# Fitting a minibinder to ribonuclease VapC

The site considered here, on ribonuclease VapC from Solirubrobacterales, mixes oily side chains with arginines and acidic residues. A binder has to cover the nonpolar surface while leaving nearby charges either paired or in water. No binding was measured; all structures and outcomes here come from a structure prediction model.

Target sequence: MGVALLDSSVVIAFLNGDDALHRAADRTVREVAREHGLAVSAVTIAEVLTGAKLGHHDETIMRRFLSEIVGARFPVEEQVAERAAELRAANRALRTPDALILATGDLHADVVVTGDAGWAKVRDVGCAIVAIDG

Starting binder, a 92-residue minibinder: NQELKKRRREAFERKFEKLEKKLEKIKESADKEPKEKVIKQISELSEELEDLLKEVEESGRKYGDEEENKPVKILILISLLTLDLIYGKVTQ

Predicted starting complex, target first:
């Protein structure tokens, strides 16, 4: 019914057993998946595949996750870019990749799941923010 | 020692492959069967996958082969997540 947008840190943590947040990502994503379809932004796709091409993650497993688990992949269209600019104007420390992901969540999702606890402090986001770790 | 780690990894992989076949059957039948039957199939397969995950984790503690088994561990986790997604769809 609902949509949960996973940011890059959550995807990486789920797929990397050595990540400090691995167990928290596993618990949270599984719980969310029982009530939401899972989605990612094209920004997240770029970030996780960059890490895979640099050898930080297994690219075959990453692509399998994207194809089997992720039900929607949202592009960065003008509507998303415009919303990200509004978020950045309201949150001067917010960097563009994060703003694009949060804008995607604001426009297309019910919740954004993140490994960055600082996202809970971002003002004017219209969807729920769930930080893995509690 | 290396040969023993390889044999244990391959045994885990064979066990996972059998469970993956069960997962594929659930994927094919989930929208064709009564919800209660699908939920029971999900619960049973999730338990089998959790048990295999426990076996893999115990092997890491007992034999120190955590690194050898990381790929199969992640595939088990992806399969469990797939079952959670199916659960969400059939209960919506």
């Amino acid at each position: 019914m609902g949509v949960a947008l996973l940011d890059s840190s959550v995807v990486i943590a789920f797929l990397n057993g050595d990540d400090a947040l691995h167990r928290a990502a596993d618990r949270t994503v599984r719980e969310v998946a029982r009530e939401h379809g899972l989605a990612v932004s094209a920004v997240t796709i770029a970030e996780v595949l960059t890490g895979a091409k640099l050898g930080h993650h297994d690219e075959t497993i990453m692509r399998r996750f994207l194809s089997e688990i992720v039900g929607a992949r949202f592009p960065v269209e003008e509507q998303v870019a415009e919303r990200a600019a509004e978020l950045r104007a309201a949150n001067r420390a917010l960097r563009t990749p994060d703003a694009l992901i949060l804008a995607t969540g604001d426009l297309h999702a019910d919740v954004v799941v993140t490994g960055d606890a600082g996202w809970a402090k971002v003002r004017d986001v219209g969807c729920a923010i769930v930080a893995i770790d509690g | 020692n290396q040969e023993l780690k390889k044999r244990r990894r391959e045994a885990f992989e064979r066990k996972f492959e059998k469970l993956e076949k069960k997962l594929e059957k659930i994927k094919e039948s989930a929208d064709k069967e009564p919800k209660e039957k699908v939920i029971k199939q999900i619960s049973e397969l999730s338990e089998e996958l959790e048990d295999l995950l426990k076996e893999v984790e115990e092997s890491g503690r007992k034999y120190g082969d955590e690194e050898e088994n990381k790929p199969v561990k992640i595939l088990i986790l992806i399969s469990l997540l797939t079952l959670d997604l199916i659960y969400g769809k059939v209960t919506q």

The binder's third helix lies across target F14, L15, V29, L38 and I69, while its acidic residues reach target R30, R34 and R64. Each round mutates the working design, meaning the best binder so far. Mutated positions always belong to the binder.

## Round 1: L77->S and T82->Q

Both positions are in helix 3, where L77 rests on target F14 and T82 only grazes target I69. The change is predicted to help binding, and both mutations enter the working design.

S77 still touches F14, and the longer Q82 settles against I69. Binder L81 also gains contact with target F65, and binder D84 with target R30. Closer packing along the helix may explain the gain, though neither mutation can be credited alone.

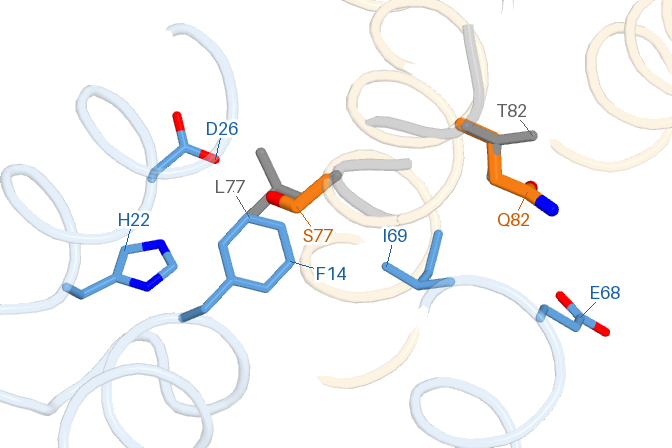
L77->S and T82->Q near target F14, H22, D26, E68 and I69, with old side chains gray, new ones orange and target residues blue. These views use one predicted model apiece and draw its polar contacts as dashes; the discussion ignores those that don't recur across predictions.

## Round 2: E50->Q and Y87->A

E50, in helix 2, forms a salt bridge with target R30; Y87, in helix 3, lies against target R34. If these mutations were made, the model suggests, binding would probably be compromised, so they are dropped.

Neither new residue holds a steady contact. The pose shifts, parting binder I74 from target L15 and binder L75 from target R64. Glutamine lacks the charge and alanine the ring, which plausibly loosens the hold on the arginines.

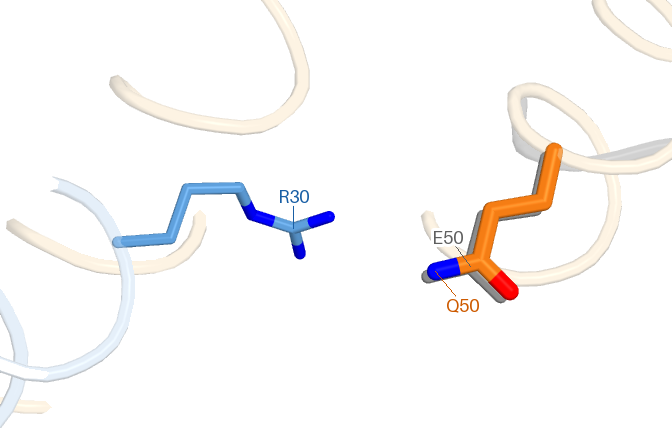
E50->Q beside target R30.

## Round 3: D84->G and Y87->M

D84, in helix 3, packs against target R30 and R34 and pairs with their charges, while Y87 covers R34. Relative to the working design, these mutations make a far poorer predicted binder and are discarded.

The binder docks differently, with neither G84 nor M87 in steady contact. Glycine removes a carboxylate from between two positive charges and also tends to weaken helices; either could add to the loss of the tyrosine.

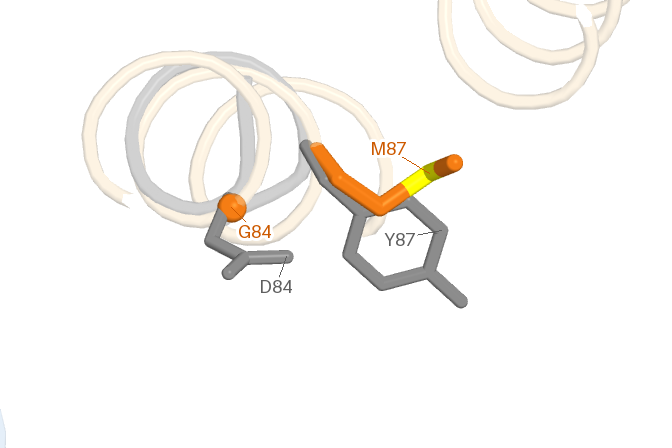
D84->G and Y87->M, with the old binder overlaid on the new pose and no target residue near enough to draw.

## Round 4: E20->D and K89->I

E20, in helix 1, pairs with target R64, and K89, in helix 3, brushes target M1. The change is predicted to hurt binding and is not kept.

In a different pose, D20 pairs with target R30 and I89 touches target G17. The shorter acid or the new oily side chain may favor this arrangement, but the contacts do not tell us which.

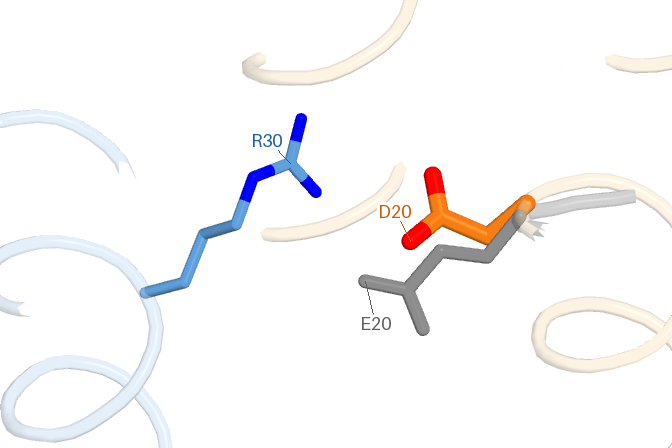
E20->D beside target R30, with the old binder overlaid on the new pose.

## Round 5: I78->F and L80->Q

In the middle of helix 3, I78 contacts target L15 and I69, and L80 lies along target R30. With these mutations, predicted binding would be severely compromised, so the working design stands.

F78 meets target F65 and I69, while Q80 has no steady partner. The pose shifts, breaking the salt bridges from binder E20 and E50 and the contact of binder L75 with target R64. The ring may wedge the helix away, and glutamine may cover the arginine's carbon chain less well than leucine.

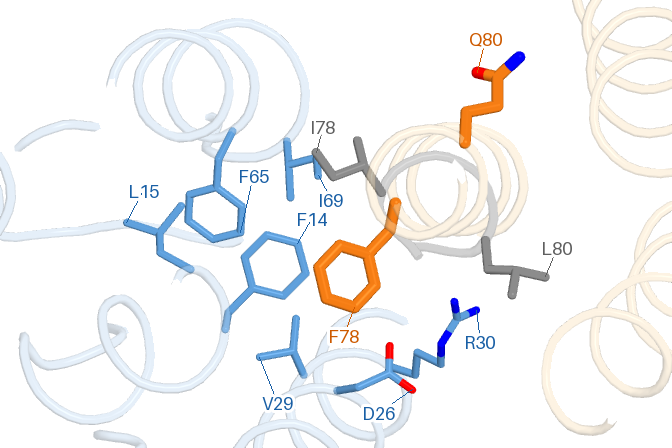
I78->F and L80->Q among target F14, L15, D26, V29, R30, F65 and I69.

## Round 6: E50->D and D84->E

E50 pairs with target R30, and D84 with target R30 and R34. Compared with the working design, swapping these acids gives a poorer predicted binder, which is set aside.

D50 makes no steady contact. E84 still touches both arginines but forms a salt bridge only with R34. The net charge is unchanged, yet R30 loses its acidic partners, suggesting that carboxylate placement matters.

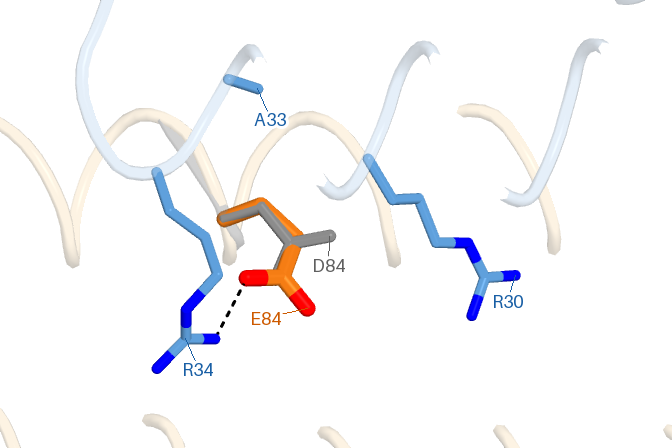
D84->E beside target R30, A33 and R34.

## Round 7: E50->T and Y87->K

E50 offers its charge to target R30, and Y87 its ring to target R34. The change is expected to hurt binding and is left behind.

The binder adopts another pose, with neither replacement steadily engaged. Threonine is short and neutral, and lysine would put a positive charge beside R34, so both seem ill suited to this basic patch.

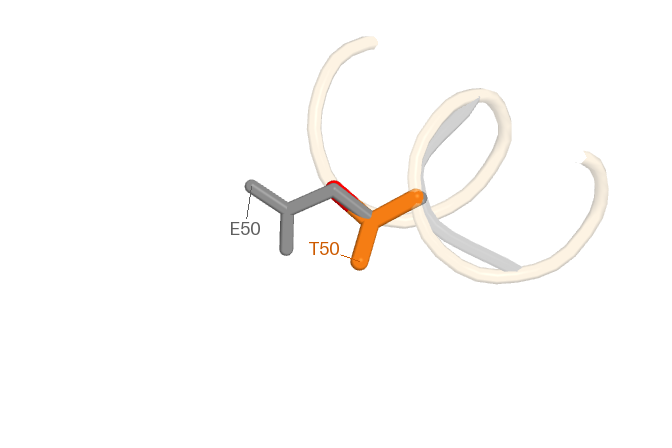
E50->T, with the old binder overlaid on the new pose and no target residue within drawing range.

## Round 8: E50->K and Q82->S

E50 bridges to target R30, while Q82 leans on target I69. Were these mutations made, modelled binding would probably suffer, so neither is retained.

Both positions lose steady contact, and a shift in pose separates binder I74 from target I61. Lysine may be repelled by R30, and serine is probably too short to reach I69.

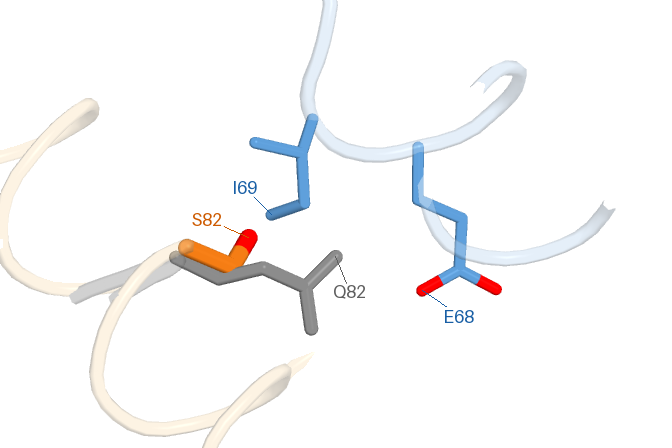
Q82->S near target E68 and I69.

## Round 9: E20->M and K89->H

E20 has its salt bridge to target R64, and K89 a glancing contact with target M1. These mutations make a binder predicted to be about equivalent to the working design, which stays in place.

M20 gives up the salt bridge, and H89 still only skims M1. That ion pair therefore looks dispensable, perhaps because water competes well for charges at an interface's edge.

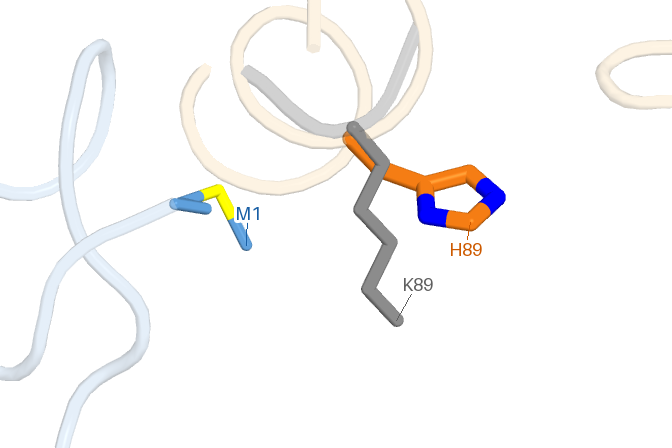
K89->H beside target M1.

## Round 10: P71->N and L81->V

P71, early in helix 3, scarcely reaches target I61. L81 sits among target F14, V29, R30, L38, F65 and I69. The change is predicted to help binding, and both mutations join the working design.

N71 hydrogen-bonds to target D58 and packs against D58 and I61. The smaller V81 keeps F14, V29 and I69. Binder I78 trades target L15 and I69 for F14 and F65, and binder S77 gains a hydrogen bond to target D26. A smaller central side chain may let the helix reseat while asparagine secures one end, though their shares cannot be separated.

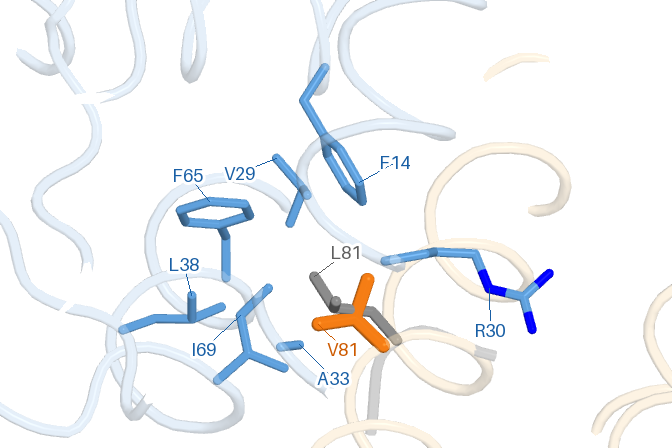
L81->V among target F14, V29, R30, A33, L38, F65 and I69.

## Round 11: E57->A and D84->S

In the working design, E57 of helix 2 pairs with target R23. D84 bridges target R30 and R34 and touches target A33. If both were replaced this way, predicted binding would be badly compromised, so the mutations are dropped.

A57 has no steady contact, and in a different pose S84 touches target I61 and hydrogen-bonds to target R64. Removing two acids probably leaves too little to hold the binder against the helix bearing R23, R30 and R34.

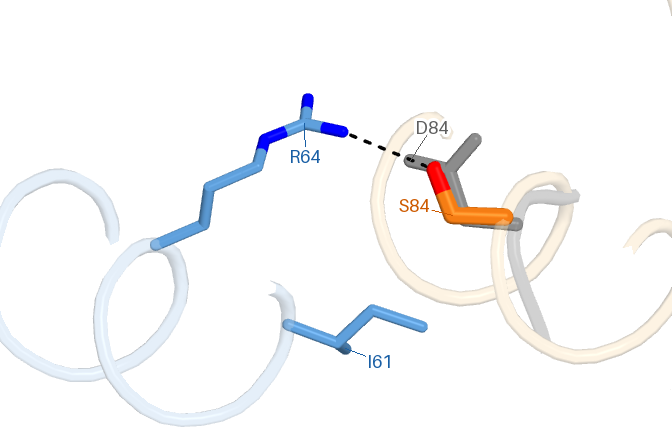
D84->S near target I61 and R64, with the old binder overlaid on the new pose.

## Round 12: E50->K and Y87->R

E50 is paired with target R30, and Y87 rests on target R34. Relative to the working design, the mutations make a much poorer predicted binder and are discarded.

The pose changes, and neither new side chain finds a steady partner. Both would bring positive charge toward arginines, making repulsion a likely cause.

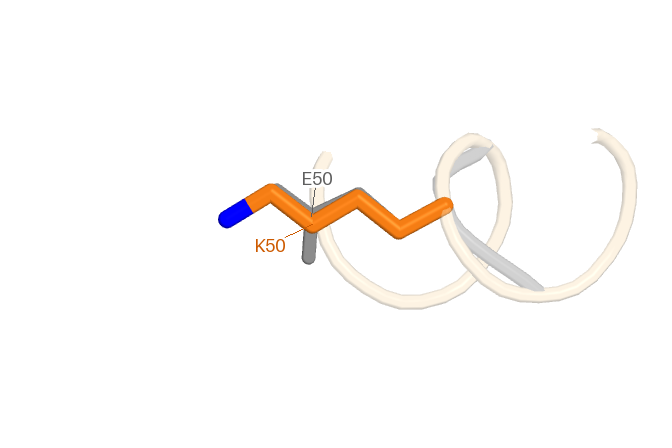
E50->K, with the old binder overlaid on the new pose and no target residue close enough to show.

## Round 13: E50->D and K89->E

E50 forms its salt bridge with target R30, while K89 lightly touches target M1. The change is predicted to be roughly neutral for binding and is not adopted.

D50 keeps the salt bridge, and E89 remains marginal. Aspartate can evidently reach R30 here, so its lost contact in round 6 may reflect the accompanying D84->E or the earlier working design.

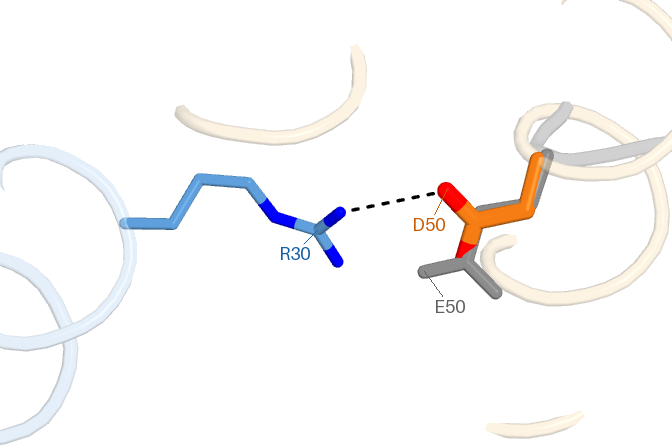
E50->D beside target R30.

## Round 14: S77->L and Q82->I

S77 touches target F14 and hydrogen-bonds to target D26; Q82 lies against target E68 and I69. With these mutations, predicted binding would be essentially untouched, and the working design is unchanged.

L77 packs against F14 and D26 without the hydrogen bond, and I82 keeps the same neighbors. These positions appear to accept polar or nonpolar side chains, although opposing effects could be cancelling.

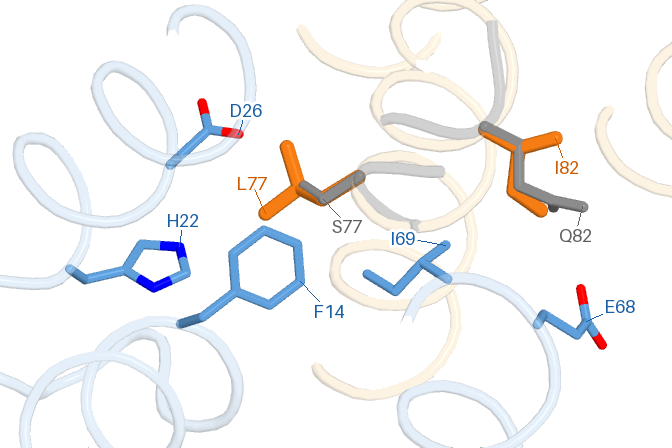
S77->L and Q82->I near target F14, H22, D26, E68 and I69.

## Round 15: S46->N and E50->A

Both positions are in helix 2, where S46 grazes target R30 and E50 pairs with it. Against the working design, the result is a far poorer predicted binder, so it is set aside.

The binder docks differently, with neither residue in steady contact. Losing the acid is the likelier cause, given the other variants at position 50, but the bulkier N46 may contribute.

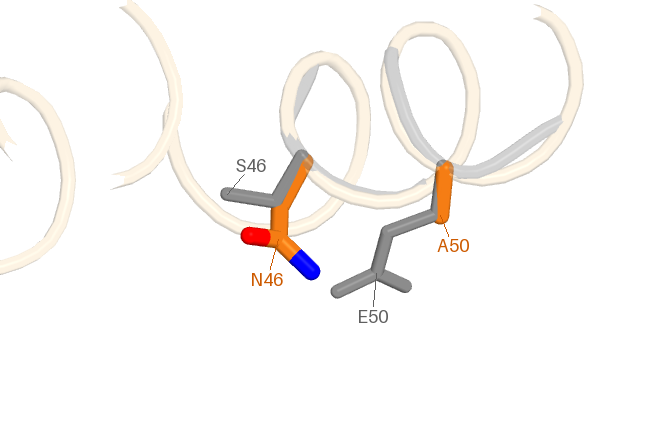
E50->A and S46->N, with the old binder overlaid on the new pose and no target residue near enough to draw.

## Round 16: N71->L and V81->N

N71 hydrogen-bonds to target D58 and touches target I61, while V81 nestles among target F14, V29 and I69. The change is predicted to hurt binding greatly and is not kept.

The model cannot place this binder reliably, so there are no new contacts to interpret. Chemically, leucine cannot offer D58 a side-chain hydrogen bond, and asparagine would likely be costly to bury on the oily patch.

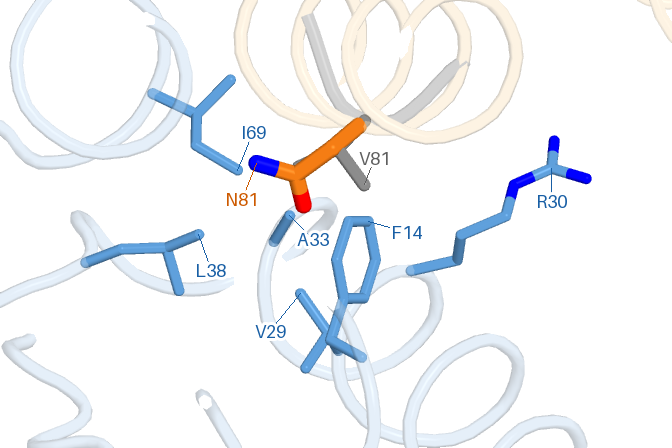
V81->N among target F14, V29, R30, A33, L38 and I69, with the variant overlaid on the earlier design's pose.

## Round 17: E57->K and G88->A

E57 pairs with target R23, and G88, in helix 3, sits just within reach of target M1, A33 and R34. If these mutations were made, binding would be expected to suffer badly, so they are dropped.

In a different pose, K57 has no steady partner and A88 grazes target I61. Lysine may repel R23, and even a methyl group may crowd the space at position 88.

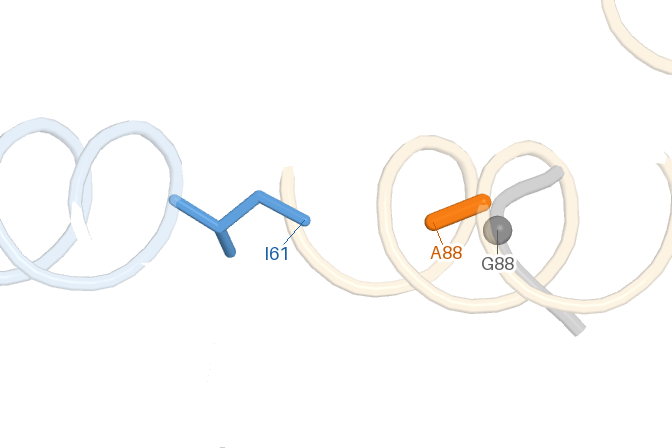
G88->A near target I61, with the old binder overlaid on the new pose.

## Round 18: N71->W and I78->W

N71 engages target D58 and I61, and I78 packs against target F14 and F65. Relative to the working design, the tryptophans make a much poorer predicted binder and are discarded.

W71 retains I61 but loses D58. W78 spreads over target L15, I61, R64, F65 and I69, while binder L75 loses I61 and R64 and binder E20 loses its salt bridge. As in round 5, a large ring at position 78 may gain contacts at its neighbors' expense.

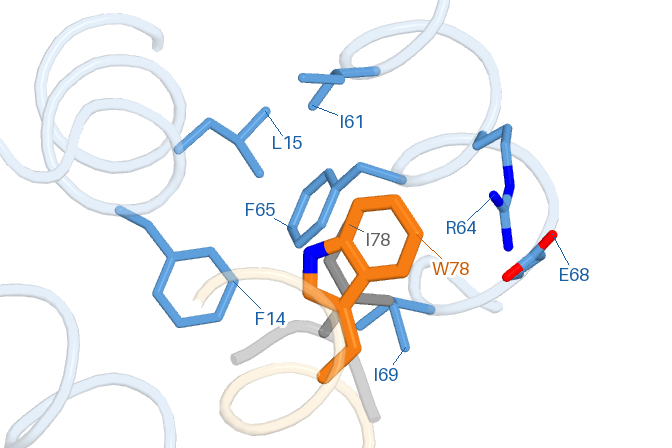
I78->W among target F14, L15, I61, R64, F65, E68 and I69.

## What this target wants

The best design comes from round 10 and carries P71->N, L77->S, L81->V and T82->Q. It is predicted to bind far better than the starting design, with a confidently modelled interface.

Final binder: NQELKKRRREAFERKFEKLEKKLEKIKESADKEPKEKVIKQISELSEELEDLLKEVEESGRKYGDEEENKNVKILISISLVQLDLIYGKVTQ

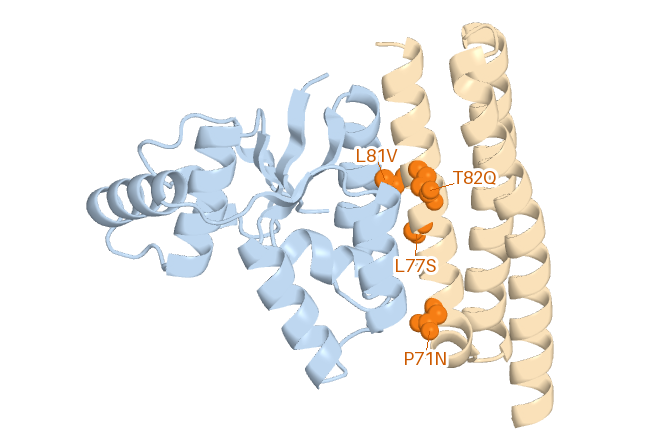
The final complex, with the target pale blue, the binder pale orange and side chains that differ from the start as orange spheres.

Because mutations came in pairs, the lessons about single positions are inferences. The predictions favor an aliphatic face on binder helix 3, built from I74, L75, I78, V81 and L85, with modest side chains at 78 and 81 over target F14, V29, F65 and I69. At one end, they favor asparagine at binder position 71, where it can hydrogen-bond to target D58.

They also favor acids facing the arginine-rich helix: glutamate or aspartate at binder position 50 for target R30, E57 for target R23, and D84 between target R30 and R34. Binder L80 and Y87 add packing against R30 and R34. Binder positions 20, 77, 82 and 89 appear more tolerant, though not of every combination.

The predictions argue against neutral or positive replacements for the acids at 50, 57 and 84, positive charge at 87, aromatic bulk at 78 and a polar side chain at 81.